# Nanobody variants against an ABM domain-containing protein

The target was an ABM domain-containing protein.

Target sequence: MKEKLVVVATVIAHQGKEDQLREALLELVSFAKTEPGFVQYDLHVSLERSGEFVFYEIWEDEQSLDLHNNTDSMKAFGAKAGQWIQSVTLNKYKRIS

Starting nanobody, numbered sequentially rather than by an antibody scheme: EVQLLESGGGEVQPGGSLRLSCAASGFTFSSYDMSWYRQAPGKQREWVSHIFPDGTTIYAESVKGRFTISRDNAKNTLYLQMSSLRAEDTAVYYCARSEFGLFFALAVWGQGTLVTVKP

A model of the two together, with the target as the first chain:
């Protein structure tokens, strides 16, 4: 398998905005699957903390990730859901197995 | 070292205006998404506005039409023009540099500048 860019992004909703954020994140998943350089874009909800979500993403390269983050869909997501987000942490990885 | 320094805060009457500045150093400013956040006493920090590297801007609903985010890449400076200010806009305002991918994945924060709108 060729070396790909792995991204783990944790998104935490403001209290009381968990359902709205979840729905917006699910819409974003649908759009991400159509993007150049998309490999995998999976959304997870925490079993332990309400309002915590995790993306597991694989992109062909860092340029593909940069394109994703500047799409009209990402901008629309931000305009709609930005006020529902308490925090985001994003980490990049390379697969070694 | 990456640094962000906010200025321009102060006291203002309702309906008044203020312009905040954020001086950035230690990175290629024009390549990064930038945001403004605010935190009122006793509340969690909340998003105010975001500007993308291509100049596209987005706003929280509570400030739309009253606040304008802009950037001057030649001066490495982010701005927030605030008008029609209300008491609920009272907060410490922070600029933030976005890390890769999501404009809310913020690695660098300024120290903040206080805006007080007198009732």
């Amino acid at each position: 398998m060729k070396e790909k860019l792995v991204v783990v992004a944790t998104v935490i909703a403001h209290q009381g905005k968990e359902d709205q954020l979840r729905e917006a994140l699910l819409e974003l998943v649908s759009f991400a699957k159509t993007e150049p350089g998309f490999v995998q874009y999976d959304l997870h909800v925490s079993l332990e903390r309400s309002g915590e979500f995790v993306f597991y993403e694989i992109w062909e390269d860092e340029q593909s990730l940069d394109l994703h983050n500047n799409t009209d869909s990402m901008k629309a997501f931000g305009a709609k859901a930005g006020q529902w987000i308490q925090s985001v942490t994003l980490n990049k990885y390379k697969r070694i197995s | 070292e990456v640094q962000l320094l906010e200025s321009g805060g102060g006291e203002v009457q309702p309906g008044g205006s203020l312009r905040l500045s954020c001086a950035a150093s230690g990175f290629t400013f024009s390549s990064y998404d930038m945001s403004w956040y605010r935190q009122a006493p006793g509340k969690q920090r909340e998003w105010v506005s975001h500007i993308f590297p291509d100049g596209t801007t987005i706003y929280a609903e509570s400030v739309k039409g009253r606040f304008t985010i802009s950037r001057d890449n030649a001066k490495n400076t982010l701005y927030l023009q605030m008008s029609s200010l209300r008491a609920e806009d009272t907060a410490v305002y922070y600029c933030a540099r976005s890390e890769f991918g999501l404009f809310f994945a913020l690695a660098v924060w300024g120290q903040g500048t206080l805006v007080t709108v007198k009732p």

All structures and binding effects here were computed, not measured.

## 1. L102S+F103I

In the binder's CDR3, Leu102 rested against target Met74, and Phe103 against target Gly78. Replacing them with serine and isoleucine was predicted to improve binding, and this candidate became the reference.

Ile103 took over Met74, Ser102 met target Leu90, and binder Phe104 reached Gly78, while binder Phe100 stopped packing against target Lys92. The loop may have settled better against the helix, but neither change can be credited alone.

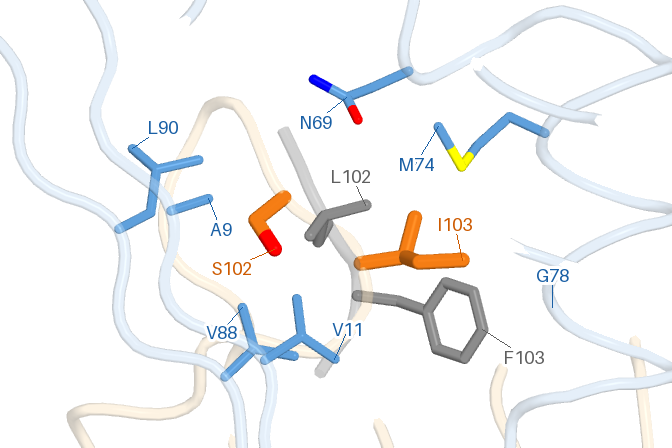
L102S+F103I, with old side chains in gray, new ones in orange, and target residues including Met74, Gly78 and Leu90 in blue. These views use one predicted model apiece and draw its polar contacts as dashes; some don't hold up in repeat predictions, and the text doesn't count them.

## 2. I103L

Binder Ile103, lying against target Met74, became its isomer leucine. The candidate ranked about level with the reference, so isoleucine stayed. Leucine kept Met74 and added target Phe77, an extra contact that brought no evident benefit.

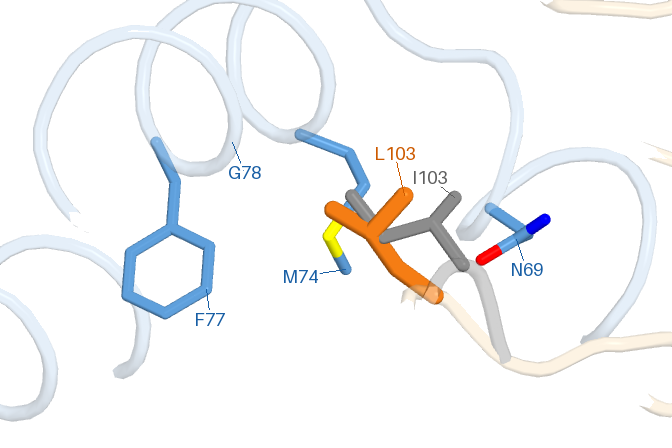
I103L beside target Met74, Phe77 and Gly78.

## 3. P53A+A105G

Pro53 in CDR2 only grazed target Asn70, while Ala105 in CDR3 sat against target Val88. With alanine and glycine in their places, the candidate ranked far lower and was dropped.

No reliable binding pose emerged. Both changes give the backbone more freedom and may have loosened the loops, though this pair could not apportion the loss.

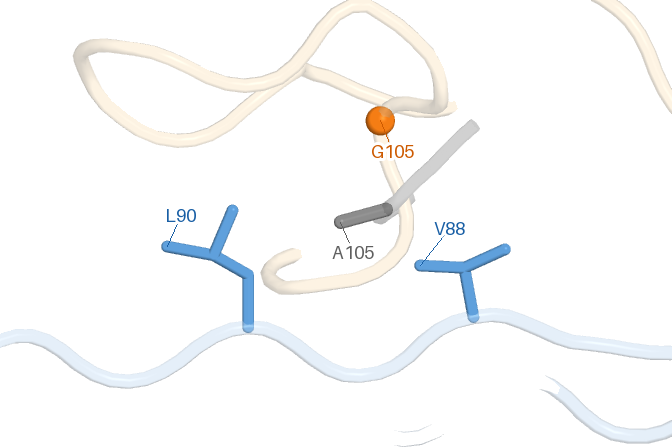
A105G near target Val88 and Leu90.

## 4. G101E

Glutamate replaced binder Gly101, whose backbone hydrogen-bonded to target Asn69. This was predicted to impair binding severely. The complex could not be modelled with confidence, but a side chain here may crowd the target or disfavor a backbone shape that glycine adopts easily.

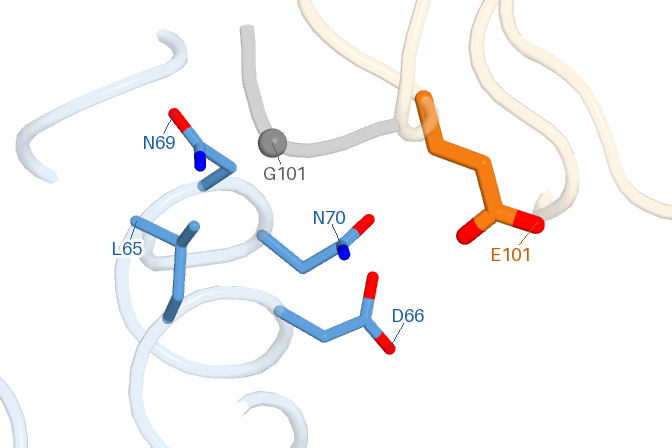
G101E laid onto the earlier pose, near target Leu65, Asp66 and Asn69.

## 5. I103V

Valine shortened binder Ile103, the partner of target Met74, by one carbon. The result was far inferior by the score and had no dependable pose. Since leucine was tolerated, reach probably mattered more than the branching pattern.

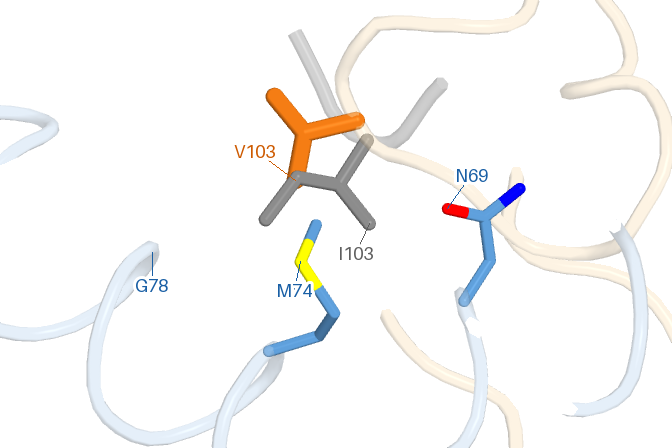
I103V with target Asn69, Met74 and Gly78.

## 6. I58L+F100K

Binder Ile58, covering target Gly78 and Ala79, became leucine, and binder Phe100, with a backbone hydrogen bond to target Lys92, became lysine. Predicted binding was essentially unchanged, and neither change was kept.

Leu58 covered the same patch. Lys100 preserved the backbone bond and formed a salt bridge with target Asp66, while binder Phe104 picked up target Phe77. The cost of stripping water from the charges may have cancelled the bridge's benefit, or the two changes may have offset each other.

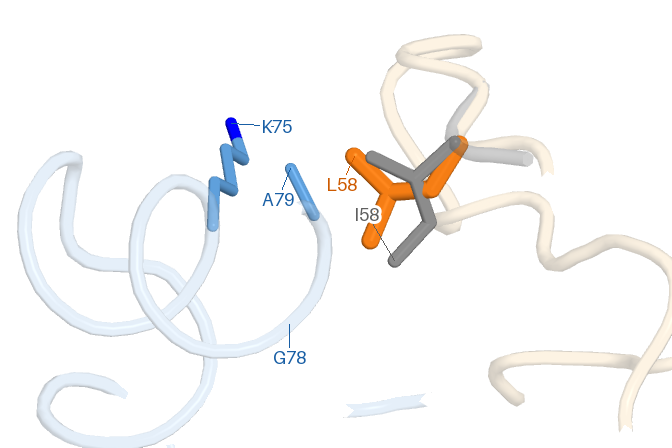
I58L beside target Lys75, Gly78 and Ala79.

## 7. F52T+A105K

Threonine replaced binder Phe52, which leaned on target Lys75, and lysine replaced binder Ala105, next to target Val88. The pair ranked far below the reference.

Its placement on the target was uncertain. Losing the aromatic surface, forcing a long charged chain against valine, or both could have been responsible.

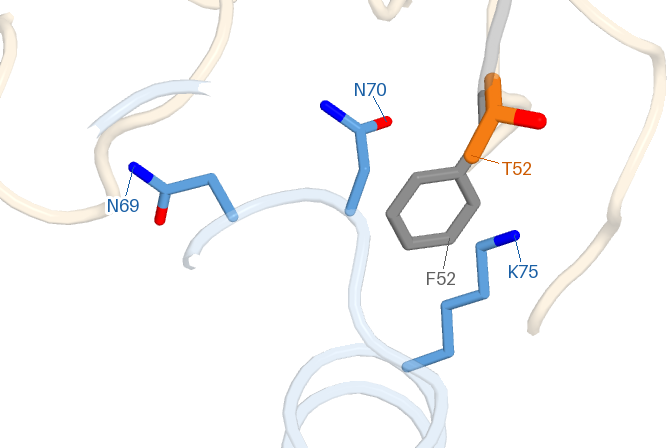
F52T laid onto the earlier pose, near target Asn70 and Lys75.

## 8. A105G

This change alone removed the methyl group of binder Ala105, the neighbor of target Val88. It was predicted to impair binding greatly, and no trustworthy pose remained.

Alanine probably supplied both a small nonpolar contact and backbone restraint. This change was enough to account for candidate 3, leaving the effect of P53A unknown.

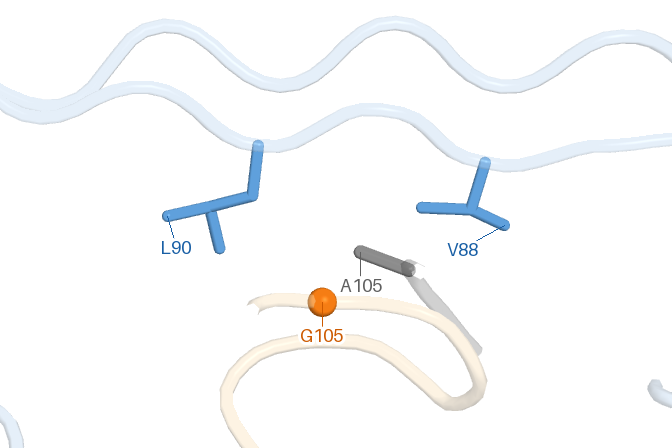
A105G with target Val88 and Leu90.

## 9. T56E+S102Q

Binder Thr56, which hydrogen-bonded to and lay against target Lys75, became glutamate, while binder Ser102, touching target Leu90, became glutamine. By the score, the candidate was far inferior.

Although glutamate could in principle pair with lysine, no convincing complex formed in the prediction. Either longer side chain may have fitted poorly where a short one had sat.

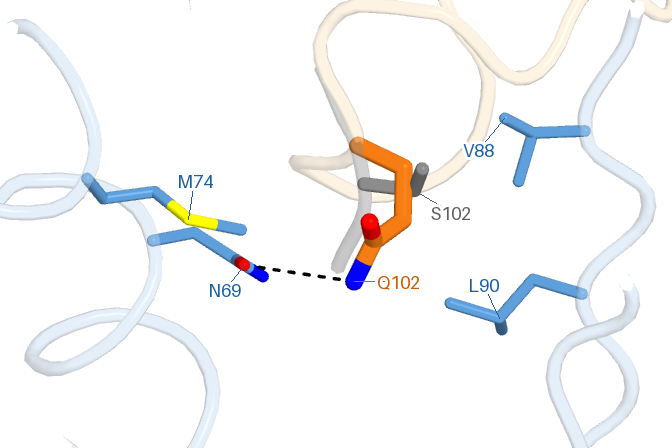
S102Q among target Asn69, Met74, Val88 and Leu90.

## 10. T56Q+I58Q

Two glutamines went into CDR2, replacing Thr56 at target Lys75 and Ile58 over target Gly78 and Ala79. This candidate ranked much lower.

Its contacts could not be read reliably. A polar amide may suit that nonpolar patch less well than isoleucine or leucine, but the loss of Thr56, shared with candidate 9, was an equally plausible cause.

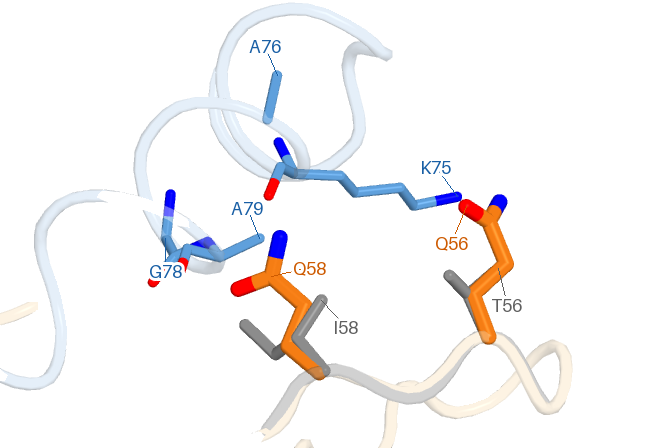
T56Q+I58Q laid onto the earlier pose, beside target Lys75, Gly78 and Ala79.

## 11. A107D

Ala107 in CDR3 had no lasting contact with the target. Aspartate there was superior by the score, and the candidate became the reference.

Asp107 made no steady contact either, and binder Ser102 lost its packing against target Leu90. The contacts did not explain the gain.

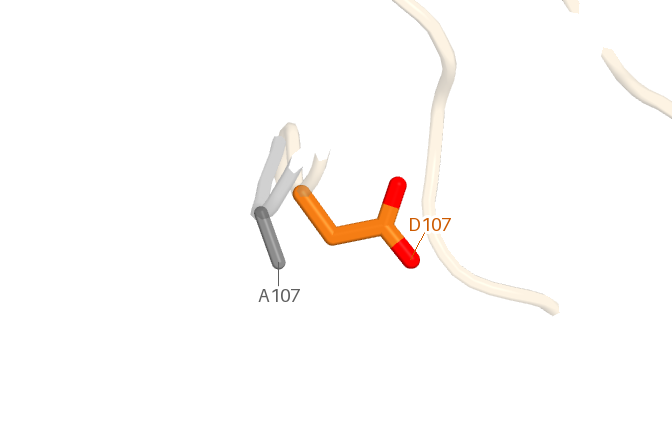
A107D, with no target residue near enough to be drawn.

## 12. S102D

Binder Ser102 now only brushed target Asn69, Val88 and Leu90. Changing it to aspartate was predicted to improve binding, and the change was carried forward.

Asp102 settled against Val88, which binder Phe104 released, and binder Glu99 came to rest on Leu90. No new salt bridge appeared, so the gain may have reflected a reseated loop rather than charge pairing.

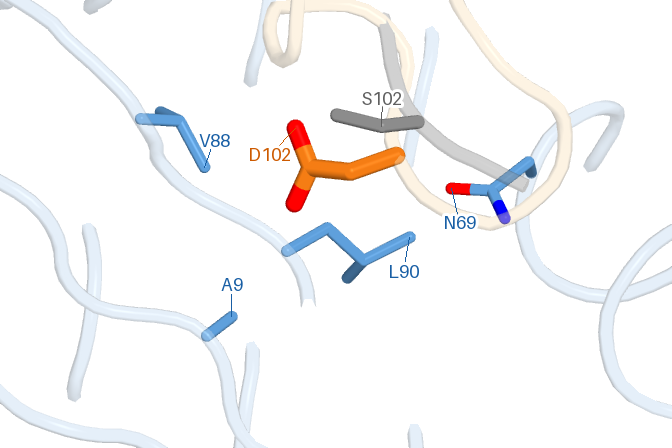
S102D near target Asn69, Val88 and Leu90.

## 13. E99Y+F104L

Tyrosine replaced binder Glu99 at target Leu90, and leucine replaced binder Phe104, which spanned target Gly78, Gly82 and Ile85. The candidate fell far lower in the ranking and lacked a credible pose.

Glycines leave a helix's backbone exposed, and a flat ring may cover it better than leucine does. The tyrosine could also have contributed.

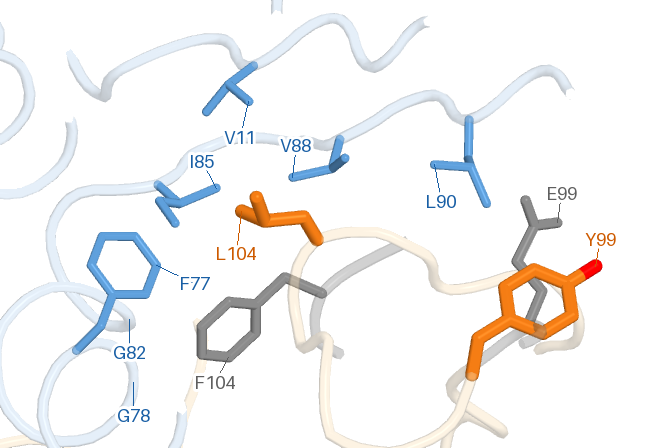
E99Y+F104L laid onto the earlier pose, with target Gly78, Gly82, Ile85 and Leu90.

## 14. F104M

Here only binder Phe104 changed, trading its ring over target Gly78, Gly82 and Ile85 for methionine. Predicted binding was sharply impaired, with no well-defined pose. Hydrophobic character alone was apparently insufficient, which pointed to a need for the ring's broad, rigid shape.

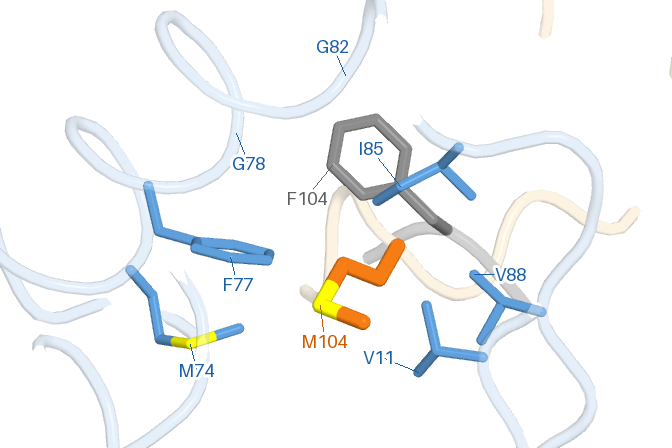
F104M beside target Gly78, Gly82 and Ile85.

## 15. F52E+P53Y

In CDR2, Phe52 against target Lys75 became glutamate, and Pro53, in faint contact with target Asn70, became tyrosine. The pair was markedly inferior by the score.

The binder could not be placed with confidence. A charge may have been a poor substitute for a ring along the lysine's carbon chain, or tyrosine may have distorted the loop.

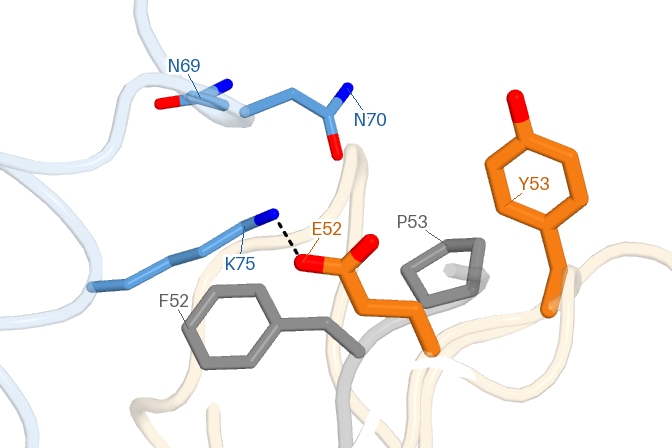
F52E+P53Y near target Asn69, Asn70 and Lys75.

## 16. G101V

Valine was put at binder Gly101, the backbone partner of target Asn69. The candidate ranked far lower than the reference.

Val101 kept the hydrogen bond and touched target Leu65, Leu90 and Lys92, but its neighbors shifted. Binder Phe100 lost its backbone bond to Lys92, binder Glu99 left Leu90, and binder Asp102 moved from target Val88 to Leu90 as binder Phe104 regained Val88. Together with G101E, this suggested that a side chain here disturbs the loop, even when it makes contacts of its own.

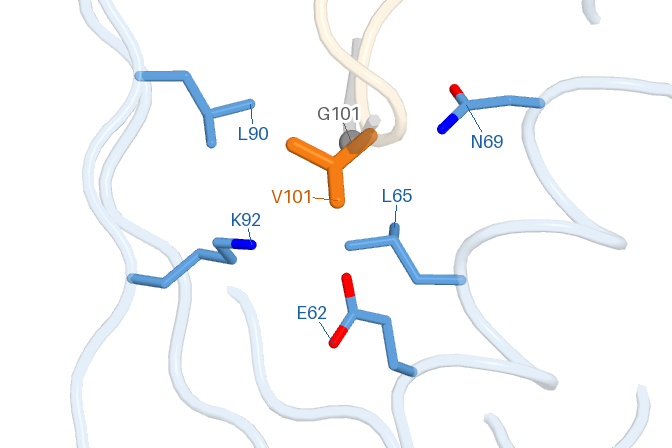
G101V among target Leu65, Asn69, Leu90 and Lys92.

## 17. I58Y

Binder Ile58, over target Gly78 and Ala79, was enlarged to tyrosine. The change was predicted to impair binding heavily and left the pose unresolved. Since leucine had been accommodated in candidate 6, the ring was probably too bulky this close to the helix.

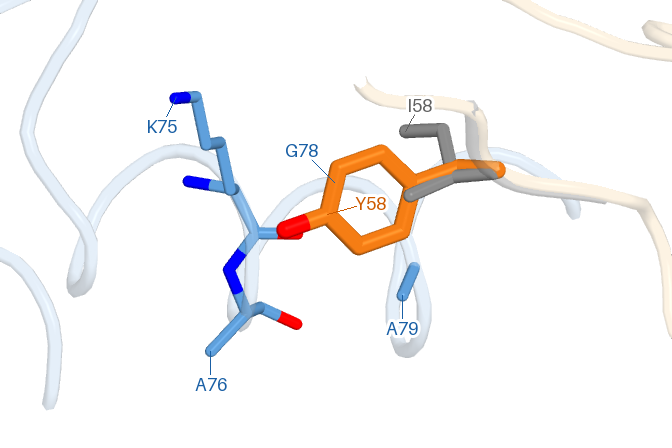
I58Y laid onto the earlier pose, beside target Lys75, Gly78 and Ala79.

## 18. D54E

Binder Asp54 formed a salt bridge with target Lys75, and glutamate extended the same charge by one carbon. By the score, this candidate was far inferior.

Glu54 held no stable target contact, and binder Thr56 lost its hydrogen bond to Lys75, although binder Phe104 regained target Val88. The arrangement around the lysine seemed to depend on length as well as charge.

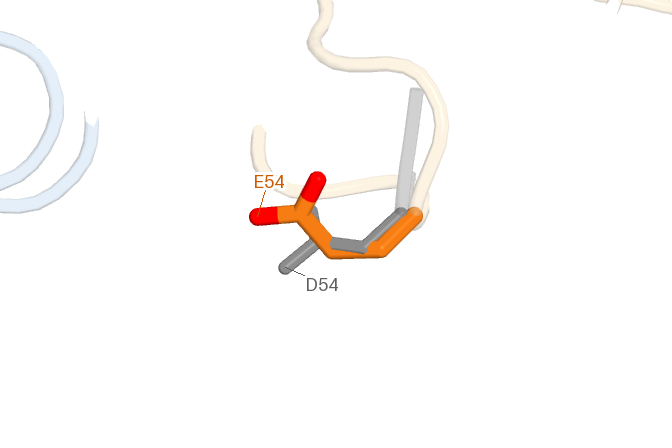
D54E, with the old binder laid onto the new pose and no target residue near enough to be drawn.

## The best design and what the predictions favor

Candidate 12, carrying L102D+F103I+A107D relative to the start, was the best overall. It ranked far higher than the starting nanobody, and its interface was predicted with confidence.

Final sequence: EVQLLESGGGEVQPGGSLRLSCAASGFTFSSYDMSWYRQAPGKQREWVSHIFPDGTTIYAESVKGRFTISRDNAKNTLYLQMSSLRAEDTAVYYCARSEFGDIFALDVWGQGTLVTVKP

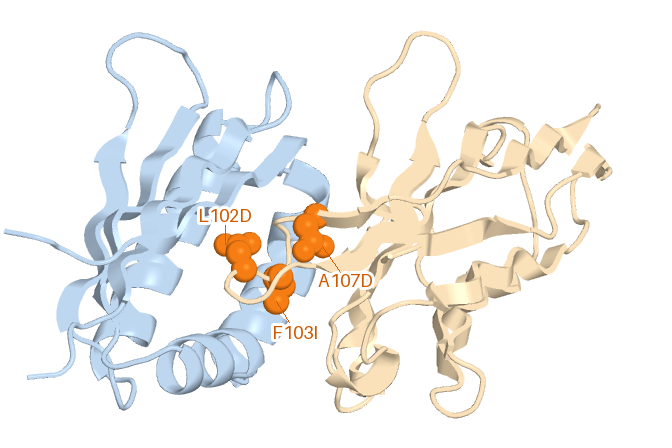
The final complex, with the target in pale blue, the binder in pale orange, and side chains that differ from the start as orange spheres.

In CDR2, the predictions favored surrounding target Lys75 with the ring of Phe52, the short acid Asp54 and the hydroxyl of Thr56, with a medium aliphatic residue at 58 over target Gly78 and Ala79. The framework added contacts that were never varied: Gln44 with target His14, Trp47 with target Gly82 and Gln83, and Glu61 with Gln83.

In CDR3, they favored glycine at 101 by target Asn69, aspartate at 102 and alanine at 105 by target Val88, isoleucine or leucine at 103 on target Met74, and phenylalanine at 104 across the helix's glycines. Aspartate was preferred at 107 without a steady contact, while position 100, bonding through its backbone, appeared more tolerant.

The predictions argued against adding a side chain at 101, trimming 103 or 105, giving up the ring at 104, placing a bulky ring at 58, or lengthening the acid at 54. Against this target, a close fit appeared to count for more than extra contacts.